Shaping a minibinder against AbiQ

The target is the protein AbiQ: MHDYEIKKLSEQFYKDYPHDQYQEILTKDGRSYDVVLFEIDYLADYYVCVPFRTEMKHNNGYKFKFSDRSKKHQSGLDFSKLVIVSKDDYIGESSTIDIDEYKEFEKQEDYIHNNLEKYIYGYVEHVNGHMPLHIKQFERKYKYSTLKYFHKELGIIIKR

The starting design is a minibinder of 91 residues: GEKKYTLDELKELAPELIKEFKKEVEGITDDEEEFQLISKYYSLYNEKAFNSGFNDGDELTEYDGALIELDDAYKDIMYPYIKAVRKRQAQ

This is the structural model for those sequences.
Amino acid sequence: MHDYEIKKLSEQFYKDYPHDQYQEILTKDGRSYDVVLFEIDYLADYYVCVPFRTEMKHNNGYKFKFSDRSKKHQSGLDFSKLVIVSKDDYIGESSTIDIDEYKEFEKQEDYIHNNLEKYIYGYVEHVNGHMPLHIKQFERKYKYSTLKYFHKELGIIIKR
Amino acid sequence: GEKKYTLDELKELAPELIKEFKKEVEGITDDEEEFQLISKYYSLYNEKAFNSGFNDGDELTEYDGALIELDDAYKDIMYPYIKAVRKRQAQ
Repeated sequence: MHDYEIKKLSEQFYKDYPHDQYQEILTKDGRSYDVVLFEIDYLADYYVCVPFRTEMKHNNGYKFKFSDRSKKHQSGLDFSKLVIVSKDDYIGESSTIDIDEYKEFEKQEDYIHNNLEKYIYGYVEHVNGHMPLHIKQFERKYKYSTLKYFHKELGIIIKR
Repeated sequence: GEKKYTLDELKELAPELIKEFKKEVEGITDDEEEFQLISKYYSLYNEKAFNSGFNDGDELTEYDGALIELDDAYKDIMYPYIKAVRKRQAQ
């Protein structure tokens, strides 16, 4: 069994990232979402926390498909709503998810991890001007993503 | 000028670019030179196809959807090359 951690973000996270300033970060009636903590190679000092959600009507994530229940509810891991935190900050209680979705996640872990890395990499390299995307493609993938809030963590320096 | 690609030409563009990439990378032994070549080809489908054919309007056409799907598949093929060279550069 893999050692991936499923957690909630702490109350302090939502105090420091209030919805009125960080509108793309998921909140639900004062409750935090369950997140998977990912470590990616070029962000070694951080967790990339990816929320589980239902009604994920876009493709910027991983949609669960092994069970009919997951497909009916459009359940998945939403890459566009990720947050990036220092490993000692903002991680709250351990949590659990639906057992069928956990089993699917374990089986698809490498696929999900690689696609998360690609999603983040595409944003960073576009914004840095190294591998630019067409503006409409960039908007489709990233306009409403949370990645714009984590430029410091991503090492992005925007010159004035 | 810019070339507008038909859907059939878009389907053939990706394997042609990958073929060109593999031929050019064959002689490269320096990891940084390899990374620069991989990075060039990683964006190349987007530069050739999207800048010449992507719809400027608010509604995505069937052509636009095909282009996005083909570019995503192209990047799925190219991304492992980036990851591999970065791993070697990190030791």

The site on AbiQ comprises a loop, His130 to His134, flanked by helices bearing Glu117, Lys118 and Tyr121 on one side and Lys136, Gln137, Arg140 and Lys141 on the other. The binder meets it with helices 2 and 3 and the loop between them. All structures and binding outcomes here are computer predictions, not measurements.

What happens when Tyr79Leu puts a smaller, aliphatic side chain on binder helix 3? The change is expected to help. Leucine rests against target Lys118 and Tyr121, as tyrosine did. Elsewhere, binder Phe35 and Ser39 reach target His130 and binder Ile38 meets target Met131, though binder Asn46 loses hydrogen bonds. The smaller residue may let helix 2 settle differently. This becomes the running best.

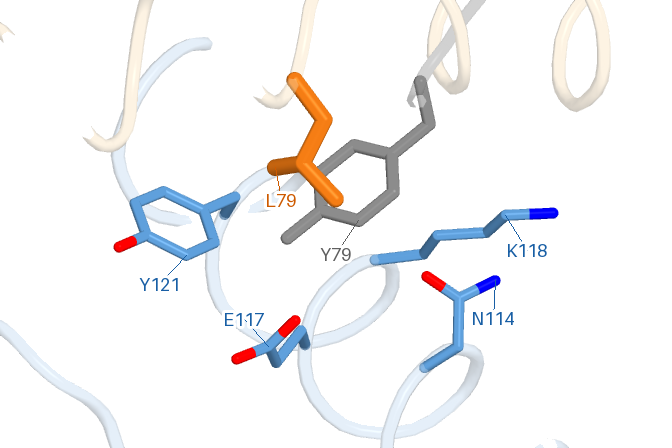
Tyr79Leu, with the old side chain gray, the new one orange, and target Glu117, Lys118 and Tyr121 blue. In every panel, a dashed line is a polar contact in that particular model; the description keeps to bonds found in a majority of the models.

What if Phe35Tyr and Phe50Tyr add hydroxyls to two rings on helix 2? The calculation strongly disfavors the pair. The phenylalanines lay against target His130 and His134, respectively. The variant cannot be placed reliably, so contacts offer no explanation, and both changes are dropped.

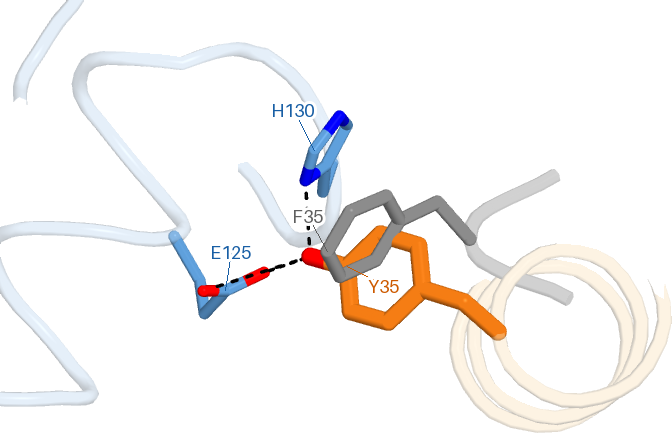
Phe35Tyr beside target Glu125 and His130.

How does Arg86Tyr, on helix 3, fare? It is expected to reduce affinity. Arginine touched target Tyr42 and Tyr121 and formed a salt bridge with target Glu125. Losing that charge pair is a plausible cause, although the new binding geometry is uncertain. Arginine stays.

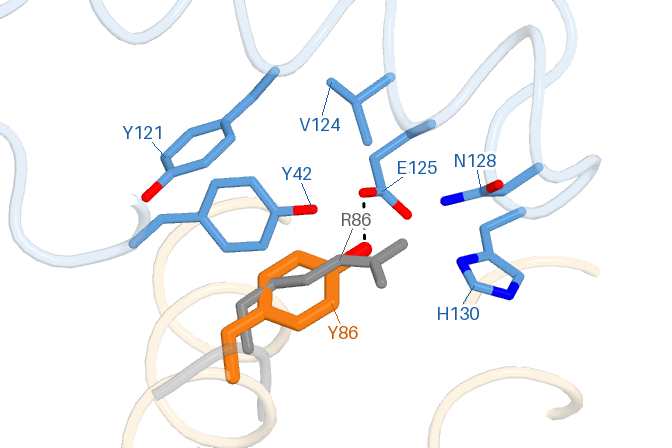
Arg86Tyr with target Tyr42, Tyr121, Glu125 and His130.

Suppose Phe50Asp and Leu60Glu bring acids to helix 2 and the binder's loop: what follows? Together they are expected to hurt. The old hydrophobic side chains covered target His134 and Arg140. Without a dependable model of the new complex, neither change can be singled out, and the running best stands.

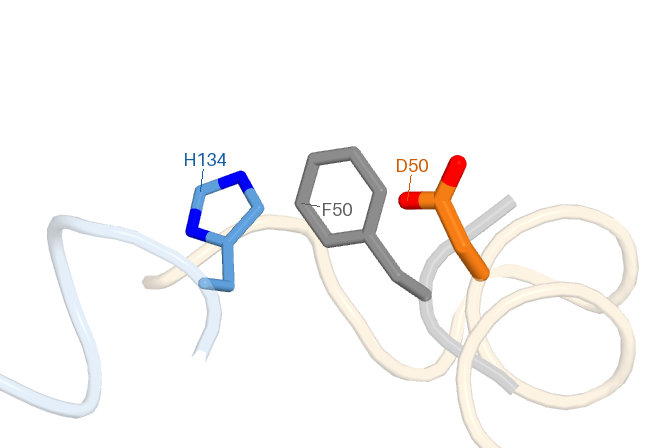
Phe50Asp next to target His134.

What about Ile38Glu on helix 2 with Asp72Asn on helix 3? This round is predicted to be very damaging and is discarded. Binder Ile38 lay against target Met131, while binder Asp72 paired with target Lys141. A charge beside methionine or a lost salt bridge could each be costly, but the variant's placement is too uncertain to tell.

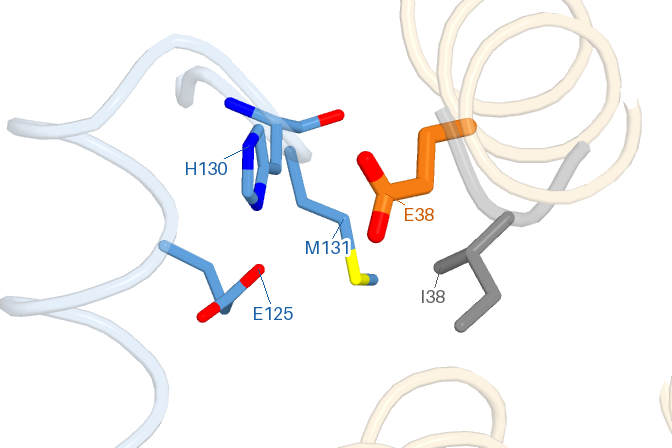
Ile38Glu near target Glu125, His130 and Met131.

How does helix 3 respond to Gly65Leu and Asp71Leu? They are expected to enhance affinity greatly. Position 65, previously without a stable partner, now reaches target Arg140. Binder Asp71 only grazed target Leu133 and Gln137, whereas leucine sits against that glutamine. Binder Asn55, Gly57 and Glu59 also gain backbone hydrogen bonds to target Lys136, while some helix 2 contacts go. Added nonpolar surface and a steadier helix may both contribute. The pair joins the running best.

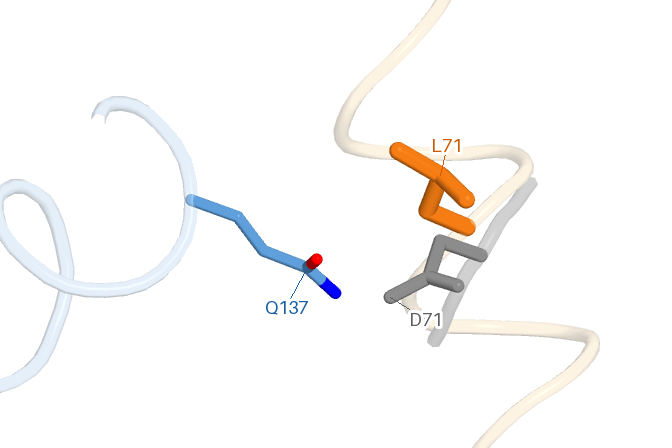
Asp71Leu by target Gln137, with the old binder laid onto the new pose.

What comes of Asn46Glu on helix 2 and Phe54Trp in the loop? The prediction is a large loss of affinity. Asparagine donated a hydrogen bond to the backbone of target Pro132, which charged glutamate cannot do, and phenylalanine fitted against target His134 and Lys136. No trustworthy pose emerges to show which matters, and neither change is kept.

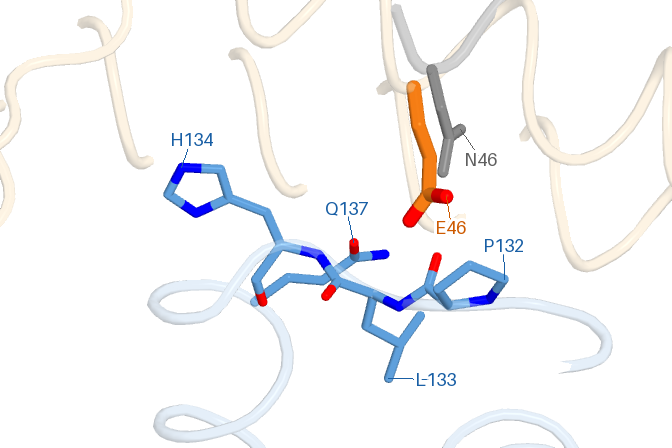
Asn46Glu near target Pro132, Leu133, His134 and Gln137, with the variant laid onto the earlier design's pose.

And if the loop receives Glu59Arg and Leu60Met? The calculation disfavors them, so they are left behind. Both positions keep their contacts with target Lys136, a backbone hydrogen bond and packing respectively, which leaves the result unexplained. Swapping a negative charge for a positive one near lysine may play a part.

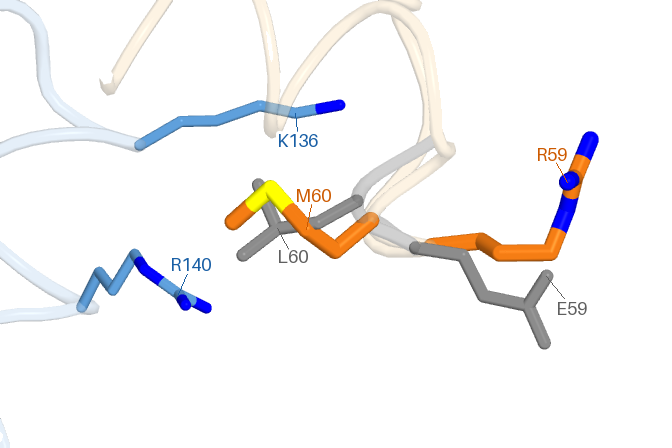
Leu60Met and Glu59Arg with target Lys136 and Arg140.

How does Phe54Trp do alongside Ile68Gln on helix 3? The combination is expected to hurt badly. Isoleucine nestled among target Lys136, Gln137 and Arg140, whereas glutamine merely brushes target Lys141. The binder shifts, and its tryptophan meets target Gln137 in place of His134 and Lys136. Either the larger ring or the lost hydrophobic packing could be responsible. The running best is unchanged.

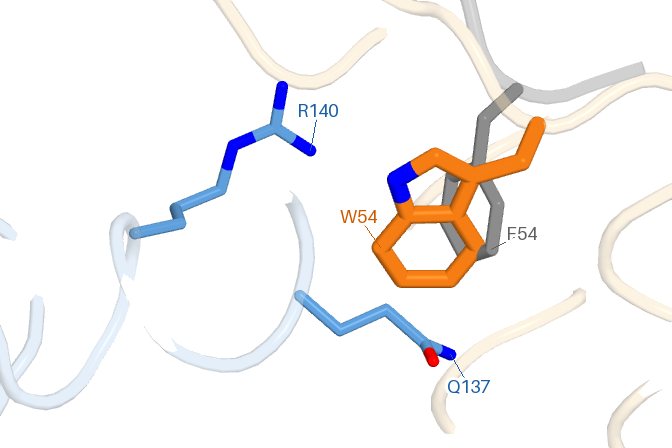
Phe54Trp with target Gln137 and Arg140, the old binder superposed on the new pose.

What do Asp64Asn and Lys75Trp, both on helix 3, bring? They are strongly disfavored by the calculation and set aside. Lysine touched target Leu133 and sat near the like charge of target Lys141; tryptophan spreads over target Lys118, Tyr121, Gly122 and Met131. However, position 64 gives up its salt bridge to target Lys136, and binder Asn55 and Glu59 lose their bonds to it. The extra packing apparently does not compensate.

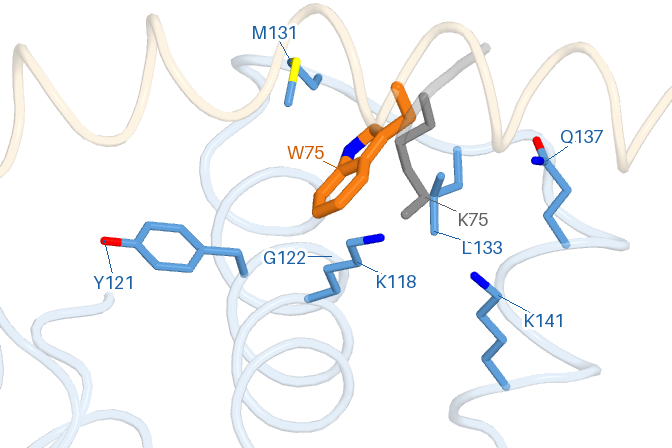
Lys75Trp among target Lys118, Tyr121, Gly122, Met131 and Leu133.

Where do Phe35Ile and Phe50Glu, on helix 2, take the design? They are predicted to be advantageous. The new side chains still meet target His130 and His134. Binder Ser39 regains its hold on target His130 and binder Lys75 bonds to the backbone of target Gly122, although binder Asn46 releases target Pro132. Neither position seems to require a ring. Both changes are carried forward, with their separate effects unknown.

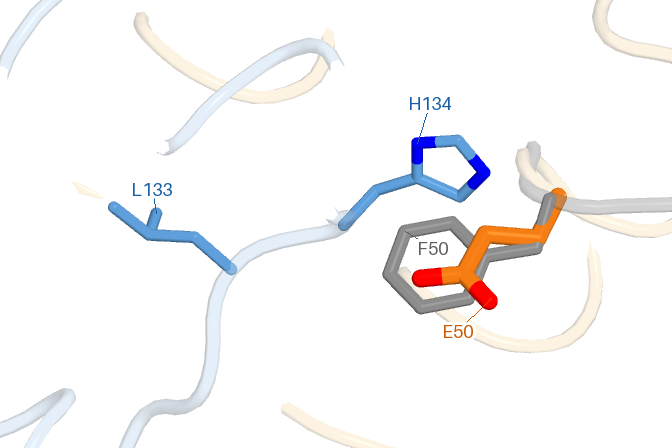
Phe50Glu beside target Leu133 and His134.

What is the effect of Leu79Met with Ile82Tyr on helix 3? Affinity is expected to fall sharply. Leucine spanned target Lys118, Tyr121, Gly122, Glu125 and Met131; methionine retains only Tyr121. Tyrosine hydrogen bonds to target Glu125 and His130, where isoleucine had packed, but binder Ile35 and Ser39 stop packing against that histidine. Either disturbance might outweigh the new bonds, and the pair is rejected.

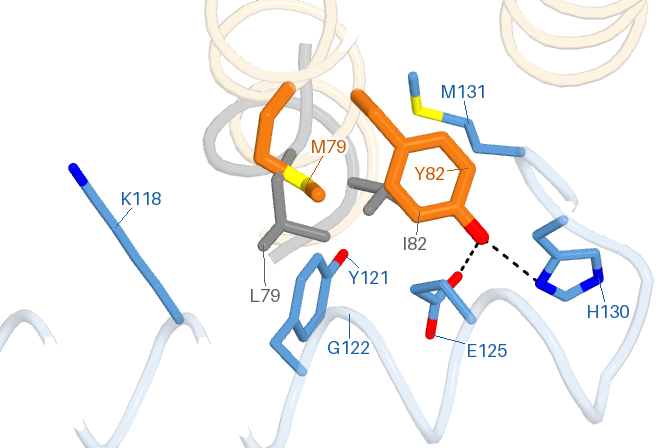
Ile82Tyr and Leu79Met with target Tyr121, Glu125, His130 and Met131.

How about Met78Ile and Ile82Lys, on the same helix? They are predicted to be highly damaging and are not retained. Position 78 only skims target Met131 either way. Lysine forms a salt bridge with target Glu125, but binder positions 35, 39 and 82 all lose touch with target His130, a possible source of the penalty.

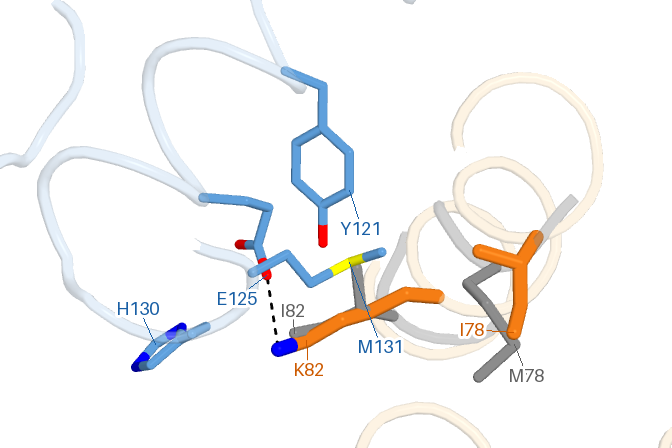
Ile82Lys and Met78Ile near target Tyr121, Glu125, His130 and Met131.

What does Ile82Lys do alone? It too is expected to hurt greatly, so the damage does not require Met78Ile. The salt bridge to target Glu125 appears again, and the same contacts with target His130 vanish. Compact, nonpolar isoleucine probably helps seat that histidine against binder helix 2, and it stays.

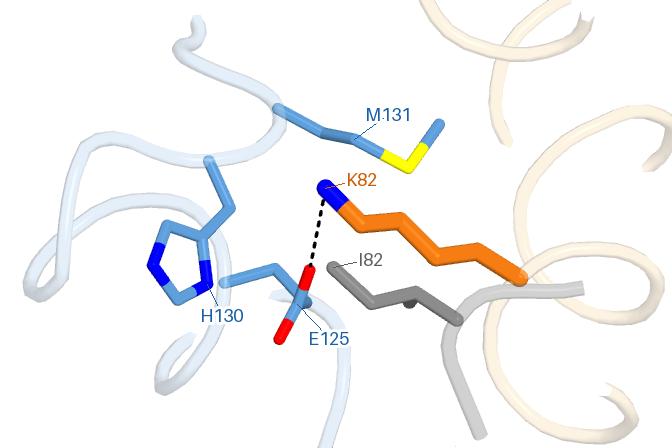
Ile82Lys with target Glu125, His130 and Met131.

What if Tyr42Ala on binder helix 2 and Arg86Val on helix 3 shorten two side chains? The calculation heavily disfavors this. Tyrosine covered target Met131 and Pro132 and bonded to the proline's backbone; alanine hardly reaches either. Valine contacts target Tyr121 but lacks arginine's salt bridge to target Glu125 and hydrogen bond to target His130. Either loss may matter, and both original residues remain.

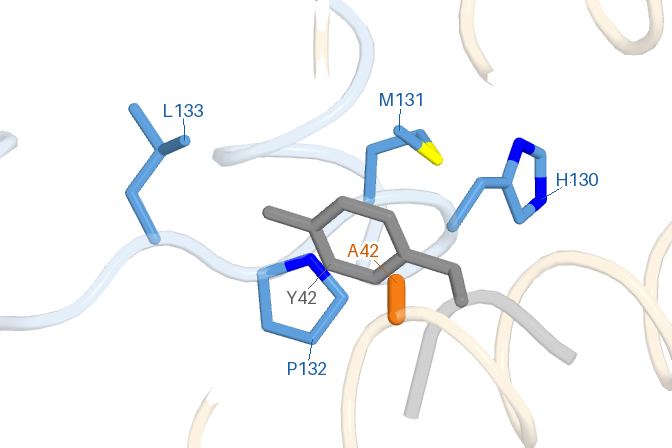
Binder Tyr42Ala beside target His130, Met131, Pro132 and Leu133.

The overall best carries Phe35Ile, Phe50Glu, Gly65Leu, Asp71Leu and Tyr79Leu, and is predicted to bind far better than the start: GEKKYTLDELKELAPELIKEFKKEVEGITDDEEEIQLISKYYSLYNEKAENSGFNDGDELTEYDLALIELLDAYKDIMLPYIKAVRKRQAQ

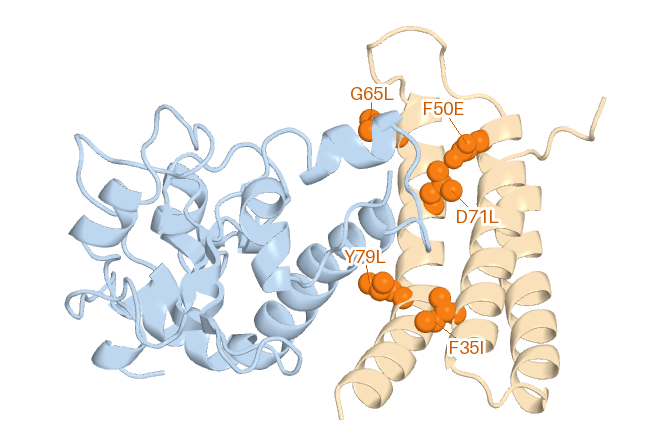
The final complex, with the target pale blue, the binder pale orange, and side chains that differ from the start as orange spheres.

What, then, does AbiQ want from a binder? The predictions favor aliphatic side chains along binder helix 3: Leu79 against target Lys118 and Tyr121, Ile82 against target Glu125 and His130, and Ile68 with the Leu65 and Leu71 pair toward the target helix bearing Gln137. Along the target's loop, the favored design places binder Ile35 and Ser39 on His130 and binder Tyr42 over Met131 and Pro132.

It also surrounds target Lys136 with binder Phe54, Leu60, Asp64 and loop backbone, and matches binder Asp72, Asp76, Lys83 and Arg86 to target Lys141, Lys118, Glu117 and Glu125, respectively. The evidence is most direct at binder positions 79, 82 and 86, which were changed alone. The predictions argue against removing the salt bridges tested, enlarging the aromatic side chains, or buying a new polar contact at the expense of the packing around target His130.